# Fitting a minibinder to a Chitinophaga phosphoesterase domain

How can one small protein satisfy a surface that mixes greasy side chains, charges and exposed backbone? The target, a calcineurin-like phosphoesterase domain-containing protein from Chitinophaga, presents all of these across a site made of helices and loops.

Target sequence: MILIGDIHGGYPEILYQLKRRDITKANIIQVGDWGLGFNSKARDISILKQIDKFLIQSQNFLYILRGNHDNKWFWDNRESIQLECIKLVQDYEVLTIENRKVLFIGGGISIDRKSRTIGKDYWEDEKVIFDTATIQSIPTQQIDLVISHIAPQEAWPYIIPPIVTHYASNDAQLMQELHQERAIMSQIYAAVNQAGCKEWYYGHYHESNTIIVEGMKFRCLAAMEIIES

Starting binder, 82 residues: RRRTRRERREADQEELALLRELYEKYVAETEEDRRRYRELERAFERTRGSDDEAARQALIRAYEAAFRAHAEEQRRRHYAPW

The structures and outcomes here are computed predictions, and none has been checked by experiment. Each round makes substitutions in the template, the best design so far, and is judged against it.

## Round 1

Q: Do L19→W and Q74→S strengthen or weaken the complex with the target?

A: They are predicted to weaken it greatly. In the template, binder L19 in helix 1 rests on target Y16, and binder Q74 in helix 3 lies against target G9. The variant cannot be placed reliably, so it is unclear whether the added bulk or the shortened side chain is responsible.

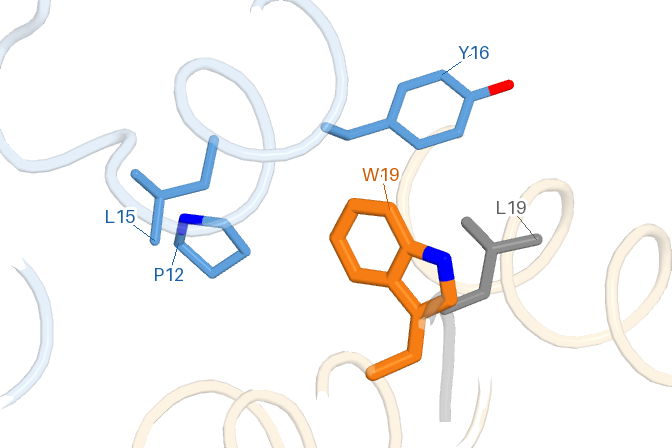
L19→W beside target P12, L15 and Y16, with the old side chain gray, the new one orange and target residues blue. These views use one predicted model apiece and draw its polar contacts as dashes; the text follows the consensus of the predictions, so the two can differ.

## Round 2

Q: Is the variant with E15→K, E29→W and E64→M worth pursuing for binding?

A: No, it is predicted to bind worse. Binder E15 and E64 both hydrogen-bond to target Y16, while E29, in a binder loop, forms a salt bridge with target R43. The replacements touch the same partners without those bonds. Losing the carboxylates plausibly costs binding, though no single loss can be blamed.

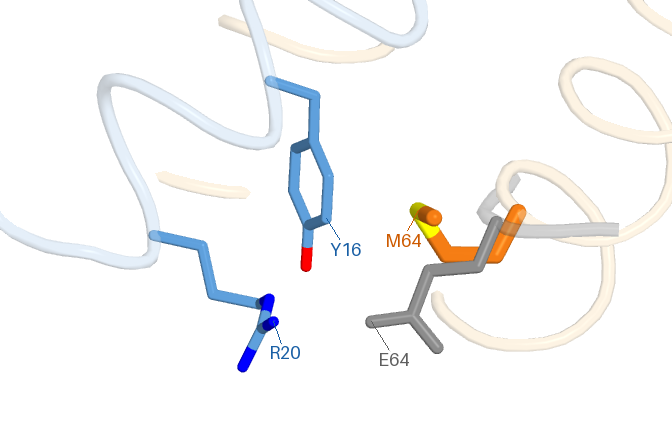
E64→M with target Y16 and R20.

## Round 3

Q: Do Y26→D and R75→P improve binding to the target?

A: No, they make predicted binding far worse, leaving no dependable pose. Binder Y26 in helix 1 sits among target P12, L15, I47, Q50 and I51, a mostly nonpolar pocket ill suited to aspartate. Proline may also distort helix 3, where binder R75 meets target H8.

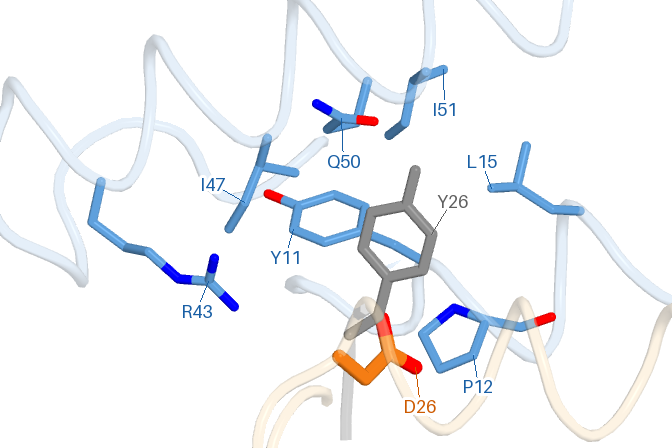
Y26→D, with the variant laid onto the earlier design's pose, among target P12, L15, I47, Q50 and I51.

## Round 4

Q: Does Q74→W strengthen or weaken the complex?

A: It does neither in the model, so the template stays. The indole meets target F38, whereas the glutamine touched target G9. Binder Y79 gains contact with target H8, F38 and H69, but binder H70 leaves target P12. The gains and losses may cancel.

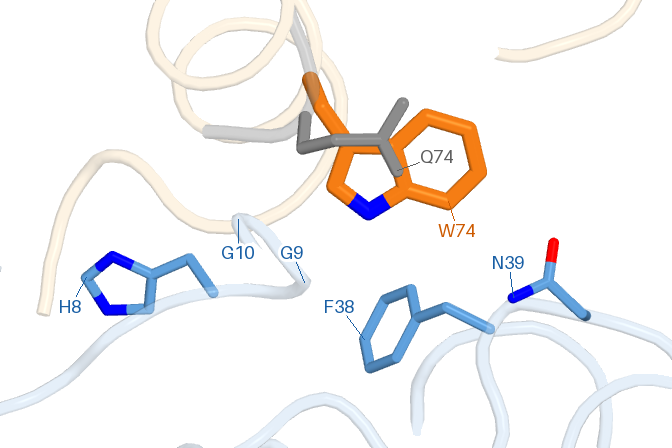
Q74→W near target G9, F38 and N39.

## Round 5

Q: Is the variant with L19→K, E64→Q and R75→I worth pursuing?

A: No, its predicted binding is far worse. Binder positions 19 and 64, which flank target Y16, both shift toward positive charge, and the arginine beside target H8 becomes a branched hydrocarbon. Without a trustworthy pose, these effects cannot be separated.

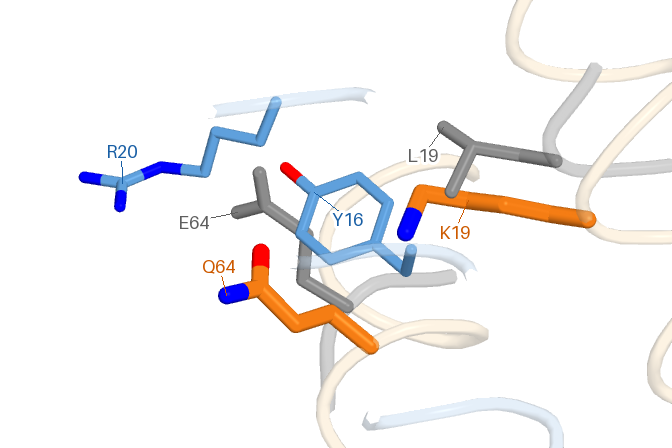
E64→Q and L19→K with target Y16 and R20.

## Round 6

Q: Does L18→A improve binding to the target?

A: No, it is predicted to be roughly neutral, and leucine stays. Alanine in helix 1 still touches target K19, and binder A71 picks up contact with target E13. The leucine's extra carbons apparently contribute little.

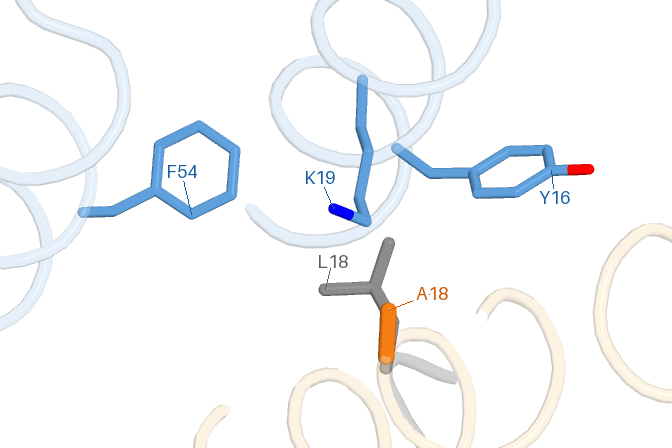
L18→A near target Y16, K19 and F54.

## Round 7

Q: Do E15→L, L18→Y and L19→K strengthen or weaken the complex?

A: They weaken the modelled complex. The new binder Y18 reaches target F54 and hydrogen-bonds to the backbone of target L15. However, binder position 15 loses its hydrogen bond to target Y16, and the new lysine puts a charge against that ring. Added contacts do not guarantee a better design.

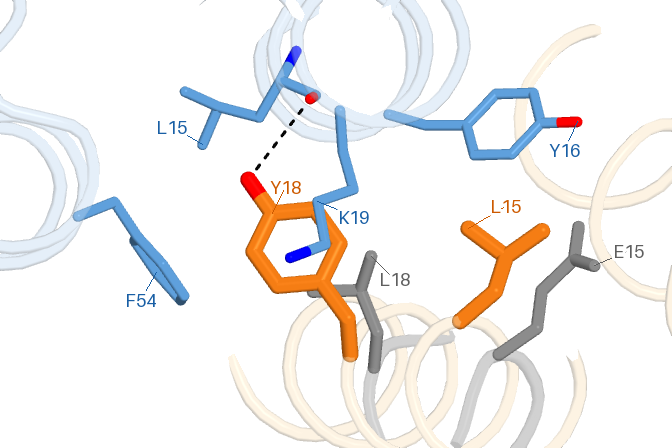
L18→Y and E15→L with target L15, Y16, K19 and F54.

## Round 8

Q: Is the variant with V27→L and R68→N worth pursuing?

A: No, it is expected to bind worse. Leucine keeps the valine's contact with target P12. Binder R68 only grazes target E13, and asparagine finds no lasting partner, while binder H70 and A71 gain hydrogen bonds to that glutamate. These contacts do not explain the decline.

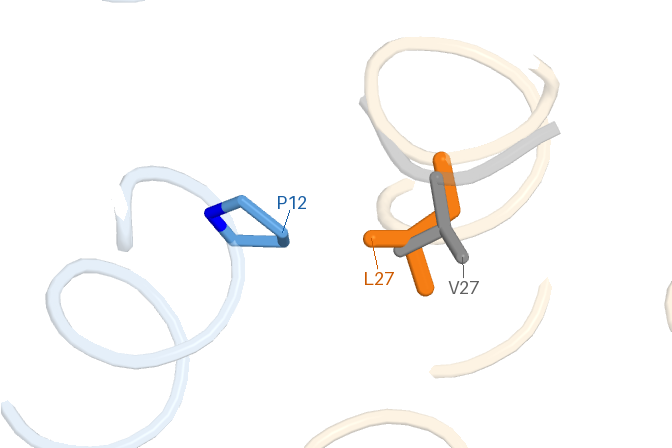
V27→L beside target P12.

## Round 9

Q: Does Y26→F improve binding to the target?

A: Yes, the predicted gain is large, and this variant becomes the template. The ring keeps its contacts with target P12, L15, I47, Q50 and I51 and adds target Y11 and F54. Binder L18 and E21 now reach target F54 too.

Only a hydroxyl has been removed. Burying that group costs its hydrogen bonds with water, so the plain ring probably settles more comfortably into this nonpolar pocket.

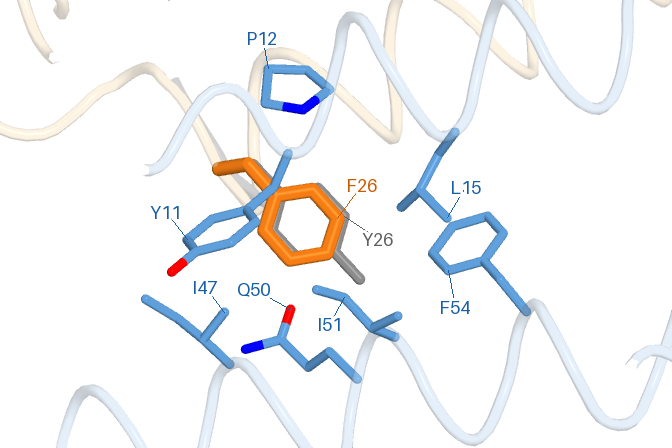
Y26→F among target Y11, P12, L15, I47, Q50, I51 and F54.

## Round 10

Q: Do L22→V, F26→Y and A80→V strengthen or weaken the complex?

A: They weaken it sharply in the prediction. Tyrosine hydrogen-bonds to the backbone of target Q50 but loses target Y11, I47, I51 and F54. Binder position 22 in helix 1 gives up target L15, Y16 and F54, touching target P12 instead. Binder V80, in the tail, gains contact with target H8 and H69. Restoring the hydroxyl likely explains at least part of the loss, given round 9.

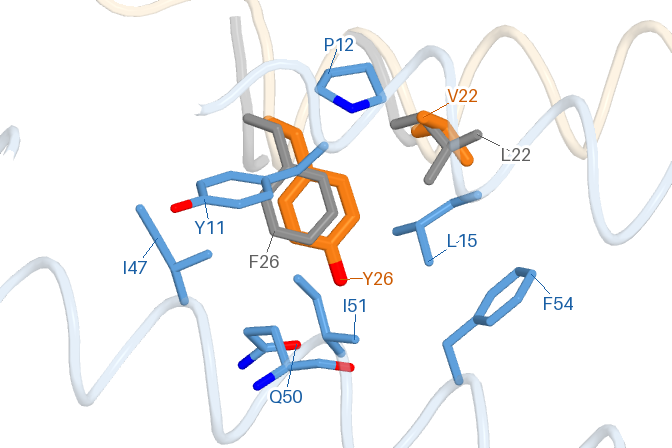
F26→Y and L22→V with target Y11, P12, L15, I47 and F54.

## Round 11

Q: Is the variant with F26→W and P81→N worth pursuing?

A: No, it binds worse in the model. Tryptophan loses target Y11, I47 and F54, suggesting that it is too large to sit as phenylalanine does. In the tail, proline's contacts with target I163 and Y167 give way to hydrogen bonds with target H69, D112 and Y167. Neither substitution is tested alone.

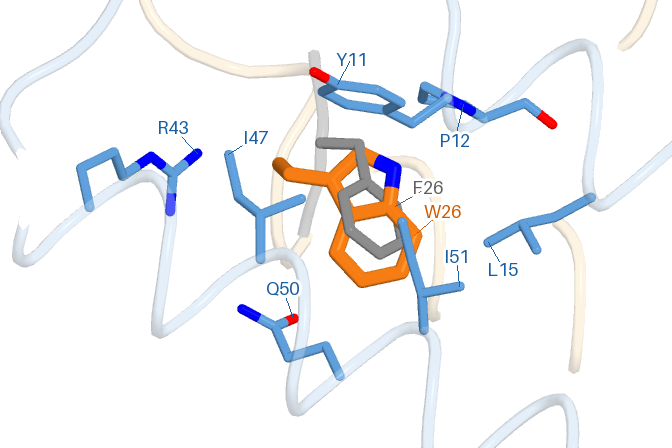
F26→W among target Y11, P12, L15, I47, Q50 and I51.

## Round 12

Q: Does F67→W improve binding to the target?

A: No, it makes predicted binding worse. Either ring in helix 3 touches target P12, E13 and Y16. Yet binder L18, K25 and V27 lose their contacts with target F54, R43 and P12, respectively. The larger ring may nudge helix 1 out of position.

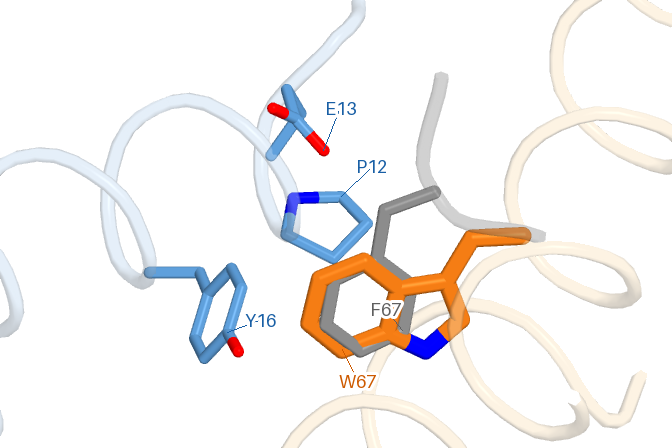
F67→W against target P12, E13 and Y16.

## Round 13

Q: Do A71→R and Y79→G strengthen or weaken the complex?

A: They are predicted to strengthen it, and both enter the template. Binder A71 in helix 3 scarcely reaches target G10. Arginine lies along target G10, E13 and M224 and forms a salt bridge with that glutamate. Tail position 79 only brushes the target before and after. The charge pair is the likelier cause, although glycine's flexibility could contribute.

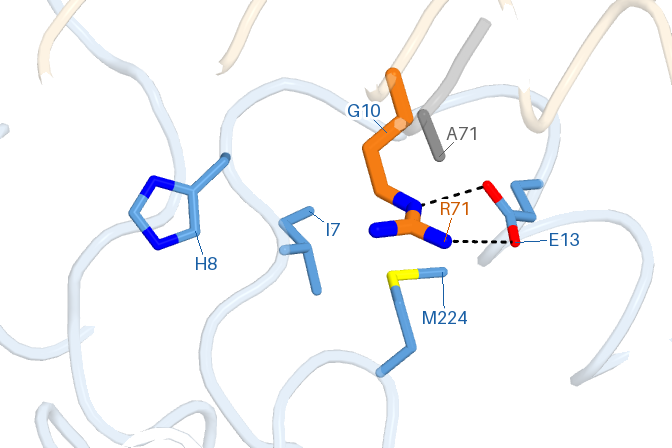
A71→R with target G10, E13 and M224.

## Round 14

Q: Is the E15→V variant worth pursuing?

A: Not for binding, which is predicted to be about the same, so glutamate stays. Valine keeps contact with target Y16 but cannot hydrogen-bond to it. That bond seems dispensable here, hinting that the declines in rounds 2 and 7 have other causes.

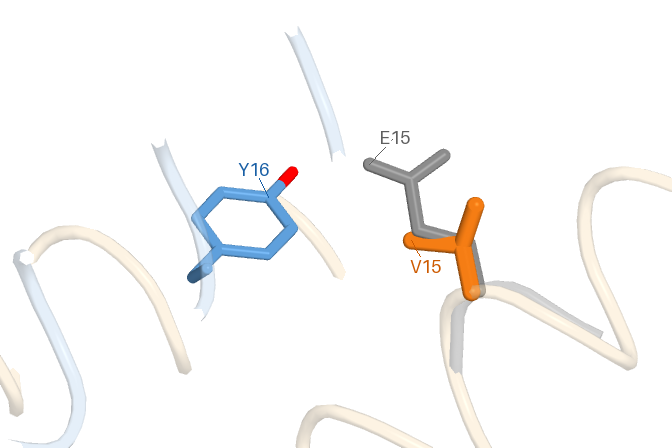
E15→V beside target Y16.

## Round 15

Q: Do L18→F, D33→N and P81→G improve binding to the target?

A: Yes, predicted binding improves, and all three join the template. Binder F18 keeps the leucine's contact with target K19 and adds the rings of target Y16 and F54. Position 33 in helix 2 has no lasting target contact either way.

Glycine gives up proline's contacts with target I111, D112 and Y167, but its backbone hydrogen-bonds to target H69 and H206. Binder W82 also gains a backbone-to-backbone bond with target I111. Aromatic packing and a more pliable tail are both plausible causes.

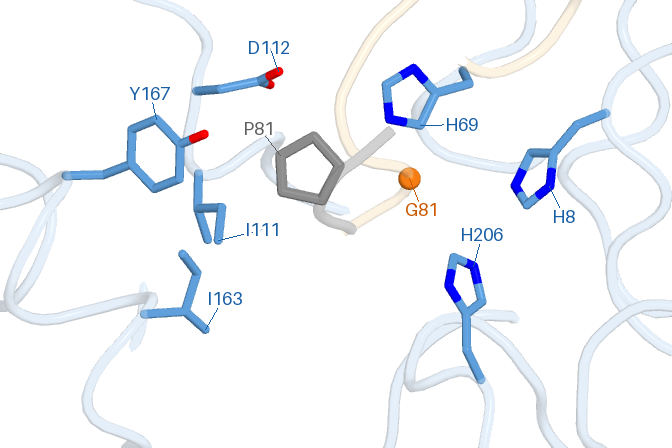
P81→G near target H69, I111, D112, Y167 and H206.

## Round 16

Q: Do L19→Q and K25→R strengthen or weaken the complex?

A: They do neither, by prediction, and are not kept. Glutamine rests on target Y16 as leucine does. In helix 1, arginine keeps the lysine's contact with target Q50 but not its hydrogen bond. The backbone of binder H78 switches its hydrogen bond from target H69 to R116.

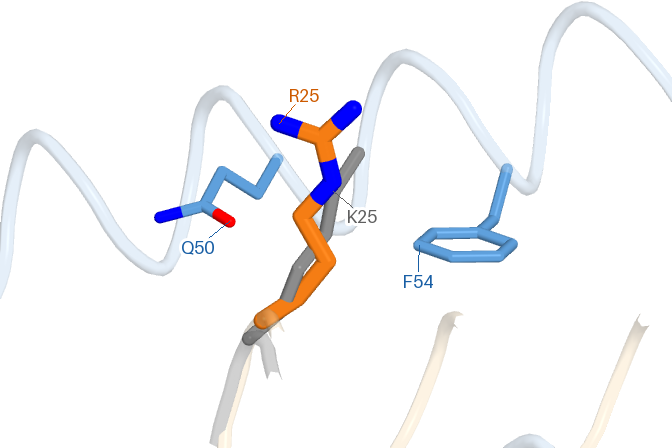
K25→R with target Q50 and F54.

## Round 17

Q: Is the variant with L19→Q alone worth pursuing?

A: Not for binding; the prediction is essentially unchanged, and leucine stays. Contact with target Y16 persists, so this position apparently accepts an uncharged polar side chain. Comparison with round 16 suggests that K25→R also matters little.

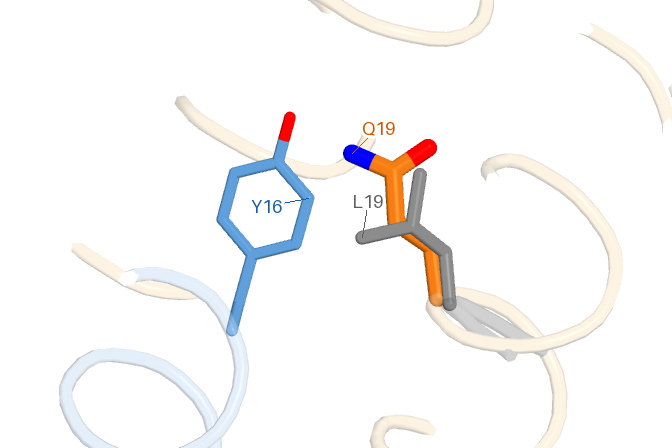
L19→Q beside target Y16.

## Round 18

Q: Do E21→V, L22→T and R68→K improve binding to the target?

A: No, they make computed binding worse. Binder position 21 in helix 1 loses target F54. Threonine keeps target P12 but loses the leucine's contacts with target L15, Y16 and F54, and lysine only skims target E13, which the arginine lay against. As in round 10, shortening binder position 22 may leave a hydrophobic patch uncovered, though it is not tested alone.

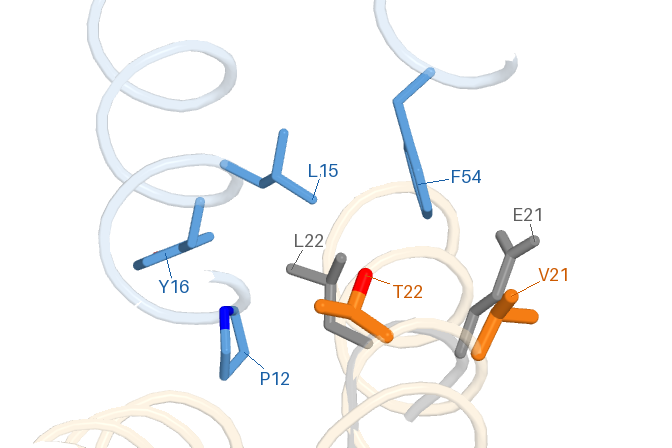
L22→T and E21→V with target P12, L15, Y16 and F54.

## What does this target want from a binder?

The best design is the template from round 15, predicted to bind far better than the start and with a confidently modelled interface. It carries L18→F, Y26→F, D33→N, A71→R, Y79→G and P81→G.

Final binder: RRRTRRERREADQEELAFLRELYEKFVAETEENRRRYRELERAFERTRGSDDEAARQALIRAYEAAFRAHREEQRRRHGAGW

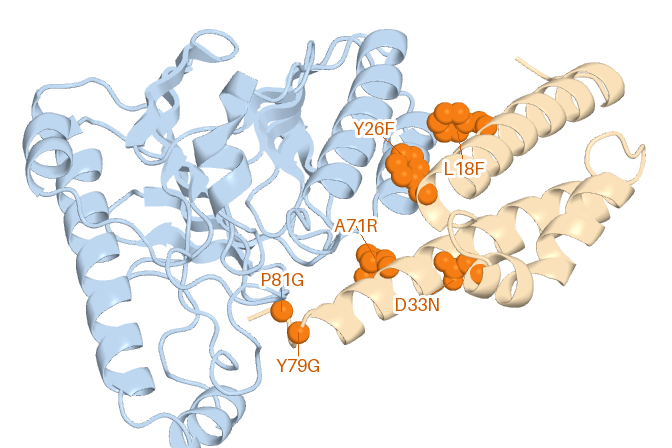
The whole final complex, with the target pale blue, the binder pale orange and side chains that differ from the start as orange spheres.

Above all, the predictions favor phenylalanine at binder position 26, in the pocket lined by target Y11, P12, L15, I47, I51 and F54. Binder L22 and F18 extend this nonpolar surface, and phenylalanine suits position 67, beside target P12, better than tryptophan.

Around that core, the favored design pairs charges: binder R71 with target E13, binder E29 with target R43, and binder E64 with target R20. Its glycine-containing tail makes backbone hydrogen bonds to the target's loops, while binder W82 nestles among target I111, P161, V164 and Y205. The separate worth of these features is uncertain, since W82 is never varied and the others change only in combinations.

Valine at binder position 15, glutamine at 19 and tryptophan at 74 make little predicted difference. The predictions argue against tyrosine at 26 and extra bulk at 67. Less directly, they disfavor aspartate or tryptophan at 26, short branched side chains at 22, lysine or tryptophan at 19, and proline or isoleucine at 75.